The binder covers a surface of human SET domain-containing protein 9 (SETD9) that is built from helices and loops and mixes aromatic, aliphatic, polar and positively charged side chains. All structures and binding outcomes here are computed predictions, and none has been measured in an experiment.

Target sequence: MPGRLLRGLWQRWRRYKYRFVPWIALNLSHNPRTLRYVPEESKDKVISDEDVLGTLLKVFQALFLNDFNKQSEILSMLPESVKSKYQDLLAVEHQGVKLLENRHQQQSTFKPEEILYKTLGFSVAQATSSLISAGKGVFVTKGLVPKGAVVSMYPGTVYQKYEPIFFQSIGNPFIFRCLDGVLIDGNDKGISKVVYRSCNGRDRLGPLKMSDSTWLTSEIHNPLAVGQYVNNCSNDRAANVCYQEFDVPAVFPIELKQYLPNIAYSYDKQSPLRCVVLVALRDINQGEELFSNYYTIVS

Starting design, an 84-residue minibinder: KVRITIEGSDALKIVQIIDRAIQIAESLGGEQFVEKRVELSGDKWTWTVKITVEGLSEEDAQRFAEQIRKIAEQLGVKVEVTIE

Modelled complex:
């Protein structure tokens, strides 16, 4: 048995190790959890960052225009350089609102998943997984996904590798680790949900949201934001998508940021916002479930 | 508006209070916001979590506050609850 002095030093050392050990490592050691990550050897990108950006802008622009009657308040708060891109549509919407004031209100004409189909030629949605272990998966609900298409986005709060994720790592299977150690917490429940909403409220500019919070709800406005429910591949289920990291460029249109399903945990604007997309490894037919290739660390 | 401040050094007990508080607030229809931080004073870690719940009736806010204080006493965790 160690002496009383040695026991005291051991207890002091246990307390000191929390001082020098990364916060996430401490959480890993106390509870079983799952980390999703792509190994460094798999860092090759299927498509360029420019192709990812082009796809996201195309989809987000279509979502924005589909709901344009609700966007005029947002545009009124923005610089003229942004508003000028929509000048003709603002004039038509003003006339449309004036004509409809004598009738009951009307909403946008298409659902987000229909806009996705019209824009990319396919649609995806979460549903009960084909795996017996139950839980949700993601399926191609309409159309055909061509090889190299952006199929989905991994939603959640983004932490730099030195930022404390704290209690969210306990029992949380939706933490994605990027190659450089950036973490994305894609859990849509519990404290993870509340943290994301708090960050979204913090960063809001009046009516303009700087991220999409609807992926936390039953009515998702960005239909790509279901990537946290894409299941891991297995011997029986080959991967048909891969993860690809993407940093949001500074030139990203401010009026479209409301569709990004990611938000930085801290105010630190020195780092670009990290997003993760899922990219098709082959053509994927209607009705197929998506499966990704990632490593899981249980601790 | 109910404001909860949870402070302590035992992360697992703090998680239990956080999870319970969020569960109760959601069942009552309240909107929650959270801020979390850690401080090191000397060689002691202190975890602070602030939860704000909005949209509760005065009656529901009082019951919610009492439930959280009771759970905190049972777990031996320092909690301050204010109603605004």
């Amino acid at each position: 048995m160690p002496g009383r002095l040695l026991r005291g030093l051991w207890q002091r050392w246990r307390r000191y190790k929390y001082r020098f050990v990364p916060w996430i490592a401490l959480n890993l050691s106390h509870n079983p959890r799952t980390l999703r990550y792509v190994p460094e050897e798999s860092k090759d990108k299927v498509i360029s960052d420019e192709d990812v950006l082009g796809t996201l802008l195309k989809v987000f622009q279509a979502l924005f225009l589909n709901d344009f009657n609700k966007q005029s308040e947002i545009l009124s708060m923005l610089p003229e350089s942004v508003k000028s891109k929509y000048q003709d549509l603002l004039a038509v919407e003003h006339q449309g609102v004036k004509l409809l004031e004598n009738r009951h209100q009307q909403q946008s004409t298409f659902k987000p998943e229909e806009i996705l189909y019209k824009t990319l030629g396919f649609s995806v949605a979460q549903a009960t997984s084909s795996l017996i272990s139950a839980g949700k998966g993601v399926f191609v609900t309409k159309g055909l996904v061509p090889k190299g298409a952006v199929v989905s986005m991994y939603p959640g709060t983004v932490y730099q590798k030195y930022e404390p994720i704290f209690f969210q790592s306990i029992g949380n299977p939706f933490i994605f680790r990027c190659l450089d150690g950036v973490l994305i917490d894609g859990n849509d429940k519990g404290i993870s949900k509340v943290v994301y909403r708090s960050c979204n409220g913090r960063d809001r500019l009046g009516p303009l949201k700087m991220s999409d919070s609807t992926w936390l709800t039953s009515e998702i406005h960005n239909p790509l934001a279901v990537g946290q429910y894409v299941n891991n591949c297995s011997n029986d289920r080959a991967a048909n998508v891969c993860y690809q990291e993407f940093d949001v460029p500074a030139v990203f249109p401010i009026e479209l940021k409301q569709y990004l399903p990611n938000i930085a945990y801290s105010y630190d604007k020195q780092s670009p916002l990290r997003c993760v997309v899922l990219v098709a490894l082959r053509d994927i037919n209607q009705g197929e479930e998506l499966f990704s290739n990632y490593y899981t660390i249980v601790s | 508006k109910v404001r909860i401040t949870i402070e302590g050094s035992d992360a697992l007990k703090i998680v239990q209070i956080i999870d319970r508080a969020i569960q109760i607030a959601e069942s009552l229809g309240g909107e929650q916001f959270v801020e979390k931080r850690v401080e090191l004073s000397g060689d002691k870690w202190t975890w602070t979590v602030k939860i704000t719940v909005e949209g509760l009736s005065e009656e529901d806010a009082q019951r919610f506050a009492e439930q959280i204080r009771k759970i905190a006493e049972q777990l031996g965790v320092k909690v301050e609850v204010t109603i605004e």

Each mutant is made from, and compared with, the best design so far, called the reference. The first reference is the starting design, which cannot be placed on the target with confidence.

## Mutant 1

Problem: Would you expect Ala11Ser, in the binder's first helix, to help it engage the target?

Solution: No, it is predicted to hinder engagement. Serine adds a hydroxyl and suits helices less well than alanine, but neither design has a reliable pose, so contacts cannot explain the result. The reference stays.

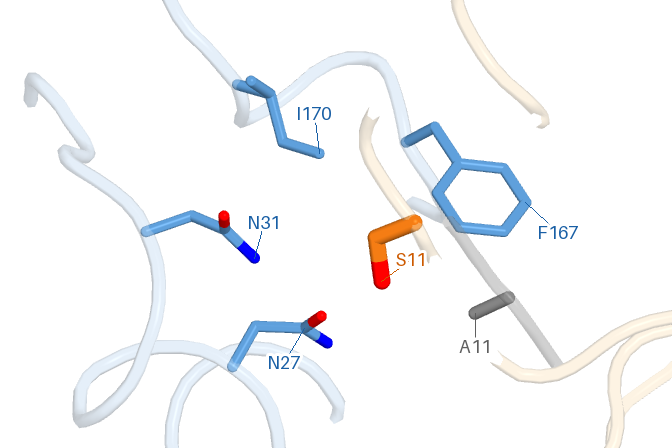
Ala11Ser, with the old side chain gray, the new one orange, and target Asn27, Asn31, Phe167 and Ile170 blue. In every panel, a dashed line is a polar contact in that particular model; the text follows the consensus of the predictions, so the two can differ.

## Mutant 2

Problem: What is the binding outcome of Ala11Pro together with Lys36Leu, in the second strand?

Solution: A large predicted improvement. The binder now takes a definite position, with Pro11 against target Leu26 and Phe167, and Leu36 against target Phe167 and Ile191. Leucine plausibly suits this hydrophobic patch better than a charged lysine, and proline offers it a rigid nonpolar ring, though neither can be credited alone. Both carry forward as the new reference.

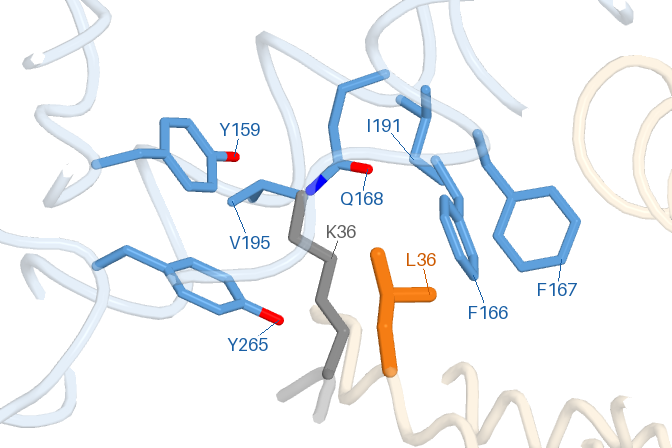
Lys36Leu among target residues including Phe166, Phe167, Ile191 and Val195.

## Mutant 3

Problem: What happens to binding in the mutant combining Val34Leu and Trp47Val?

Solution: It is predicted to fall sharply. In the reference, second-strand Val34 rests on target Val194 and Val195 and makes a backbone hydrogen bond to Ser198, while third-strand Trp47 lies against target Phe166 and Phe167. The mutant has no dependable pose. Valine may be too small to cover the two rings, or leucine may fit poorly. Neither is kept.

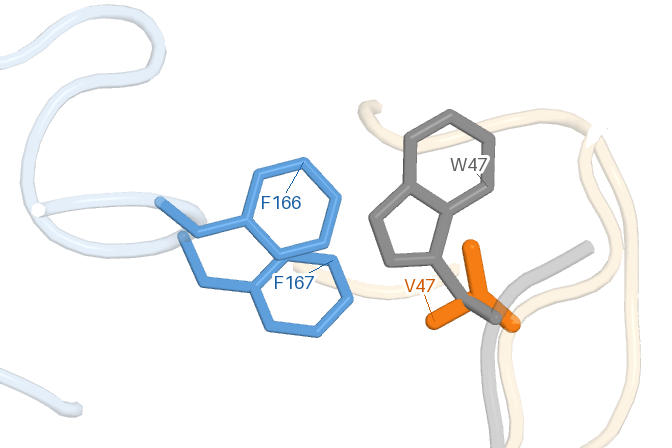
Trp47Val with target Phe166 and Phe167, the old binder overlaid on the new pose.

## Mutant 4

Problem: Would you expect Pro11Ala with Glu31Gln to help the binder engage?

Solution: No, the pair is predicted to hinder it severely. Pro11 contacts target Leu26 and Phe167 in the reference, and second-strand Glu31 just grazes target Arg197. Without the ring and the negative charge, placement becomes uncertain. Either loss could be responsible, and both mutations are dropped.

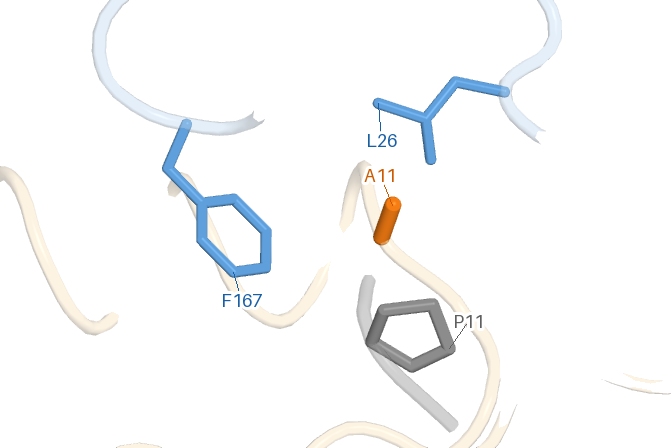
Pro11Ala beside target Leu26 and Phe167.

## Mutant 5

Problem: What is the binding outcome of Glu31Met alone?

Solution: A large predicted reduction. The binder no longer docks convincingly, which is more than Glu31's marginal contact with target Arg197 would suggest. Opposite charges attract even without close packing, so neutral methionine may forfeit a useful pull toward the arginine. Glu31 stays.

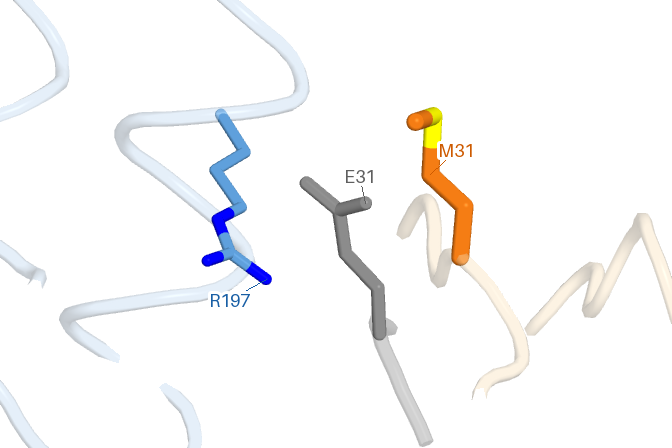
Glu31Met near target Arg197.

## Mutant 6

Problem: What happens to binding with Val34Tyr and Trp45Ile?

Solution: It is expected to drop steeply. The reference sets Val34 on target Val194 and Val195, and third-strand Trp45 on target Tyr18 and Phe166, whereas the mutant finds no clear position. Tyrosine may crowd a site that suits valine, and isoleucine lacks tryptophan's broad face. The effects cannot be separated, and neither mutation is retained.

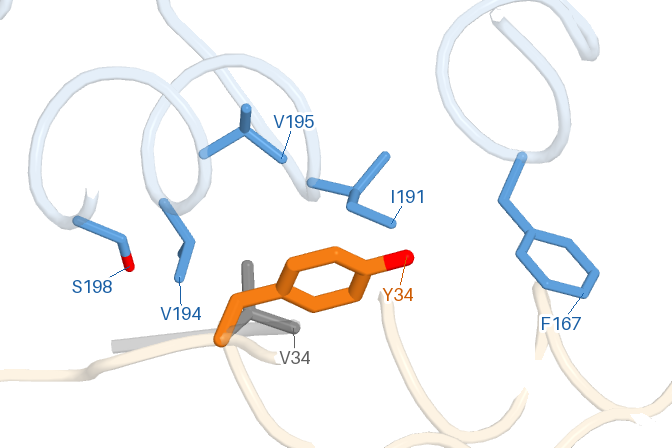
Val34Tyr with target Phe167, Ile191, Val194, Val195 and Ser198.

## Mutant 7

Problem: Would you expect Pro11Ala with Ile22Glu, both in the first helix, to help engagement?

Solution: No, modelled engagement is far poorer. Pro11 normally meets target Leu26 and Phe167, and Ile22 sits on target Gly190, Ile191 and Val194, but the mutant's pose is unreliable. Burying a carboxylate on that nonpolar surface is probably costly, although losing proline could also explain the result. The reference is unchanged.

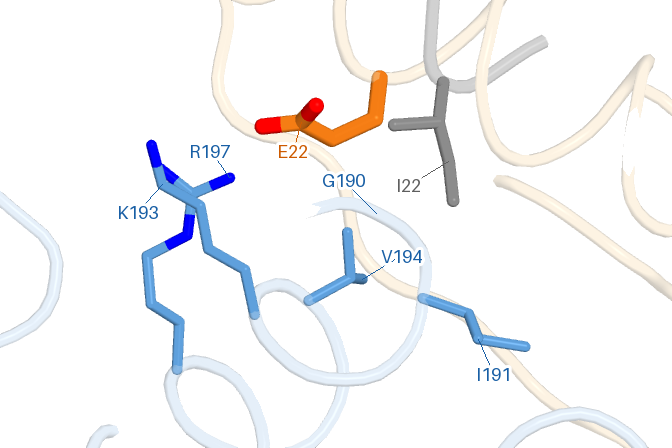
Ile22Glu with target Gly190, Ile191, Lys193, Val194 and Arg197.

## Mutant 8

Problem: What is the binding outcome of Phe33Tyr and Val34Ile, neighbours in the second strand?

Solution: A large computed improvement. Phe33 only brushes target Val194, Arg197 and Ser198, whereas Tyr33 settles against the last two. Ile34 keeps valine's contacts, including the backbone hydrogen bond, and also reaches target Ile191. Binder Gln32 gains a backbone hydrogen bond to target Arg197.

The extra carbon plausibly fills hydrophobic space while the hydroxyl suits the polar rim, but their separate contributions are unknown. This double mutant becomes the reference.

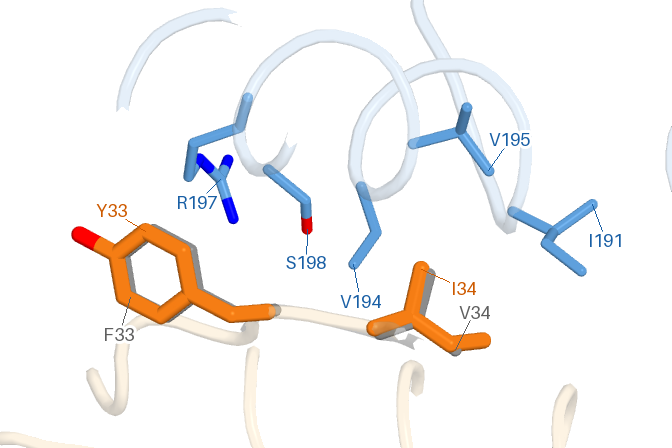
Val34Ile and Phe33Tyr with target Ile191, Val194, Val195, Arg197 and Ser198.

## Mutant 9

Problem: What happens to binding when Gln32Asn accompanies Tyr33Phe?

Solution: It is predicted to go down a long way. Gln32 leans on target Val194 and hydrogen-bonds to Arg197, and Tyr33 lies along target Arg197 and Ser198. With a shorter amide and no hydroxyl, the binder cannot be placed reliably. Either change might loosen this stretch of strand, and neither goes forward.

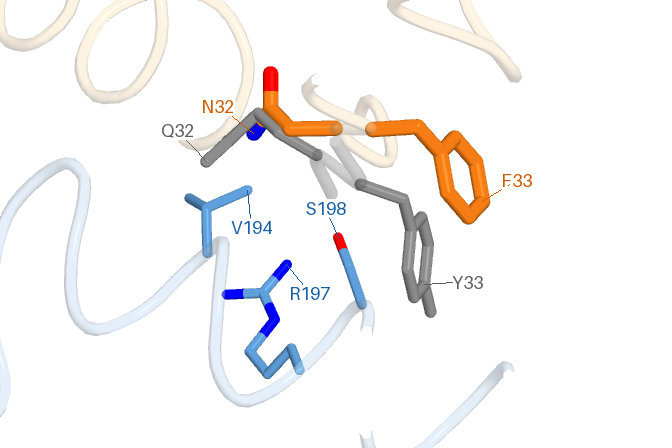
Gln32Asn and Tyr33Phe with target Val194, Arg197 and Ser198.

## Mutant 10

Problem: Would you expect Trp45Asp to help the binder engage?

Solution: No, it is expected to hinder engagement greatly. In this reference Trp45 only skims target Tyr18, so its contacts hardly explain why the mutant lacks a credible pose. A small charged side chain may be ill suited to these aromatic surroundings, and aspartate is also a poor strand former. Trp45 remains.

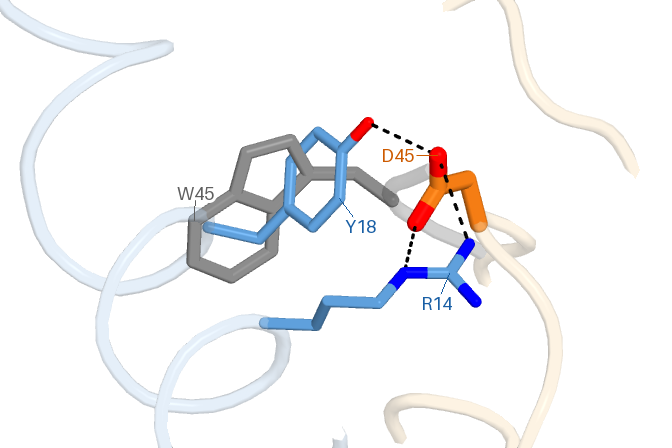
Trp45Asp with target Arg14 and Tyr18, the old binder overlaid on the new pose.

## Mutant 11

Problem: What is the binding outcome of Pro11Lys with Tyr33Phe?

Solution: A large reduction in predicted binding. The reference holds Pro11 against target Phe167 and Tyr33 against target Arg197 and Ser198, while the mutant's position is unresolved. Lysine would bring charge to a hydrophobic patch, but the missing hydroxyl may matter too. Both mutations are discarded.

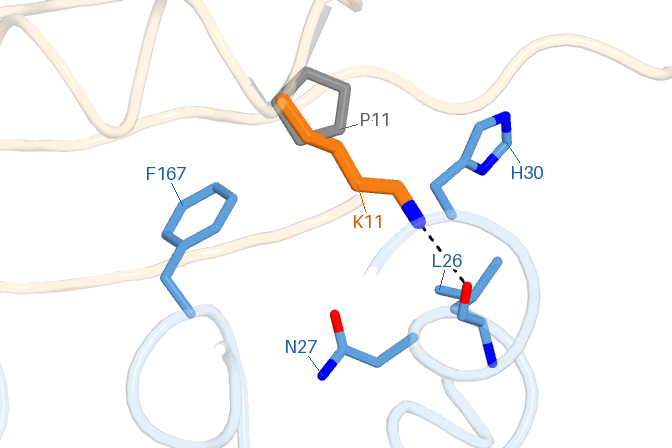
Pro11Lys with target Leu26, Asn27, His30 and Phe167, the old binder overlaid on the new pose.

## Mutant 12

Problem: What happens to binding in the Leu40Tyr mutant?

Solution: It is predicted to go up. Leu40, in the second strand, makes no consistent contact with the target, but Tyr40 lies against target Arg14. Aromatic rings pair well with arginine's flat, positively charged group, which may explain the gain. Tyr40 joins the reference.

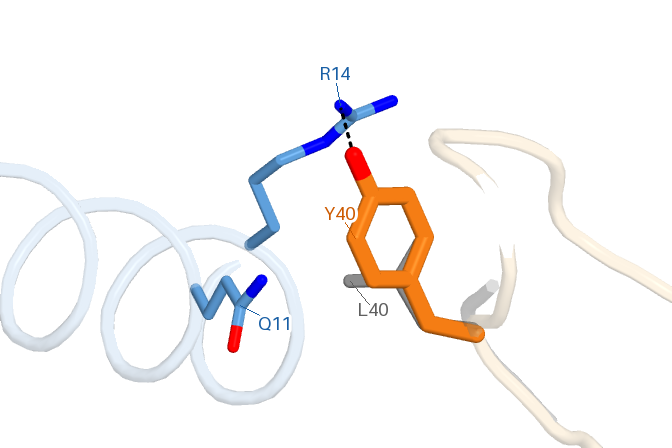
Leu40Tyr with target Gln11 and Arg14, the old binder overlaid on the new pose.

## Mutant 13

Problem: Would you expect Ile18Met, in the first helix, to help engagement?

Solution: No, it is predicted to hinder it badly. Both side chains contact target Phe167 and Ile191, but the surroundings shift. Binder Pro11 trades target Phe167 for Leu26, binder Ile22 leaves target Gly190, and binder Gln32 loses its backbone hydrogen bond to target Arg197. New contacts with target His30 and Tyr265 apparently do not compensate. Branched isoleucine may seat the helix better than flexible methionine, and it stays.

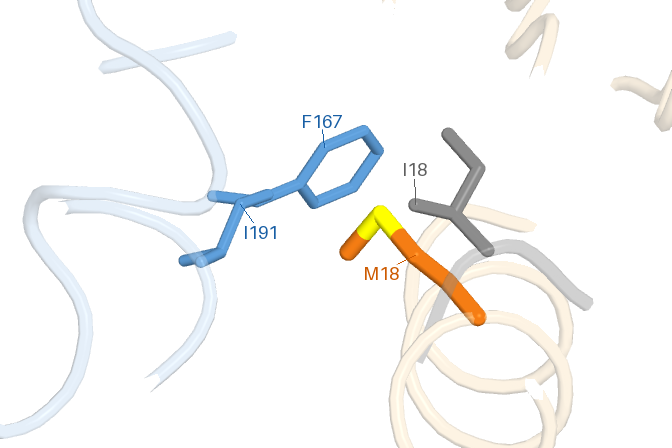
Ile18Met beside target Phe167 and Ile191.

## Mutant 14

Problem: What is the binding outcome of Ile22Met?

Solution: A large modelled reduction. Methionine still touches target Gly190, Ile191 and Val194, and binder Leu36 gains a backbone hydrogen bond to target Tyr265. Along the binder's helix, however, Val15 loses target Ile170, Ile18 loses target Phe167, and Glu26 loses its salt bridge to target Lys193. The longer side chain may nudge the helix out of place. Ile22 is retained.

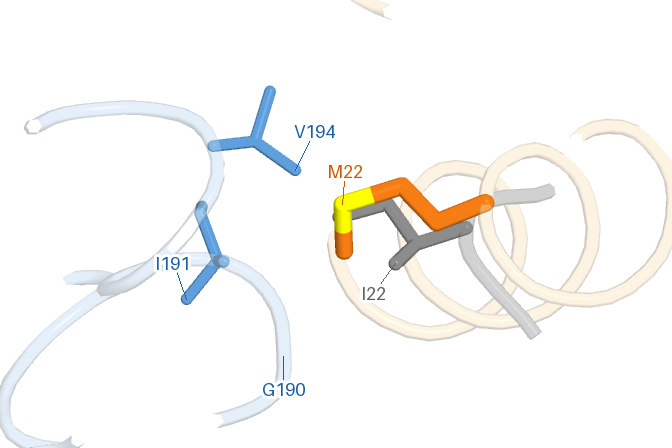
Ile22Met with target Gly190, Ile191 and Val194.

## Mutant 15

Problem: What happens to binding in the Tyr40Trp mutant?

Solution: It is expected to go down. Tryptophan rests on target Arg15 instead of Arg14. The binder gains contacts with target Tyr18 and His30 and a backbone hydrogen bond to Arg15, but its Ile14 and Val15 part from target Phe167 and Ile170, respectively. The larger ring seems to trade central packing for peripheral contacts. Tyr40 stays.

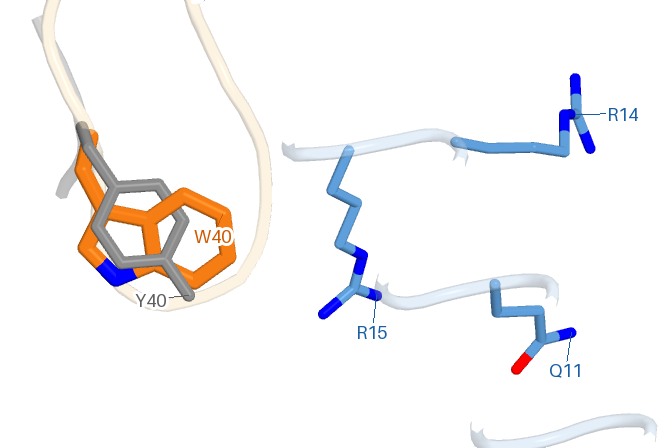
Tyr40Trp with target Gln11, Arg14 and Arg15.

## What the predictions favor

Mutant 12 is the best design overall, with a confidently modelled interface and far better predicted binding than the start. It carries Ala11Pro, Phe33Tyr, Val34Ile, Lys36Leu and Leu40Tyr.

Final sequence: KVRITIEGSDPLKIVQIIDRAIQIAESLGGEQYIELRVEYSGDKWTWTVKITVEGLSEEDAQRFAEQIRKIAEQLGVKVEVTIE

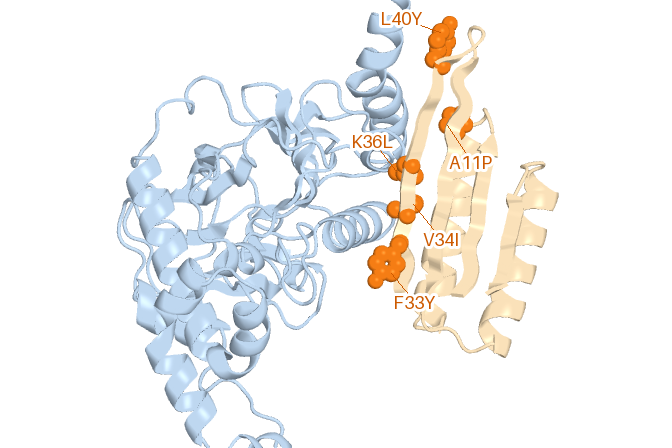
The final complex, with the target pale blue, the binder pale orange, and side chains that differ from the start as orange spheres.

The predictions favor nonpolar cover for target Phe166, Phe167, Ile191, Val194 and Val195. The binder's helix supplies Pro11, Ile14, Val15, Ile18 and Ile22, and its strands add Ile34, Leu36 and Trp47. Single mutations support isoleucine over methionine at 18 and 22, whereas the case for Pro11, Ile34, Leu36 and Trp47 rests on paired changes.

Around this centre, they favor partners for the target's positive charges. The binder's acidic Glu26 and Glu31 form salt bridges with target Lys193 and Arg197, its polar Gln32 and Tyr33 also meet Arg197, and its aromatic Tyr40 and Trp45 lie against target Arg14.

They disfavor methionine at binder positions 18, 22 and 31, aspartate at 45, and tryptophan in place of Tyr40. Less directly, the paired mutants argue against shrinking the interface tryptophans or placing charged side chains over the hydrophobic centre.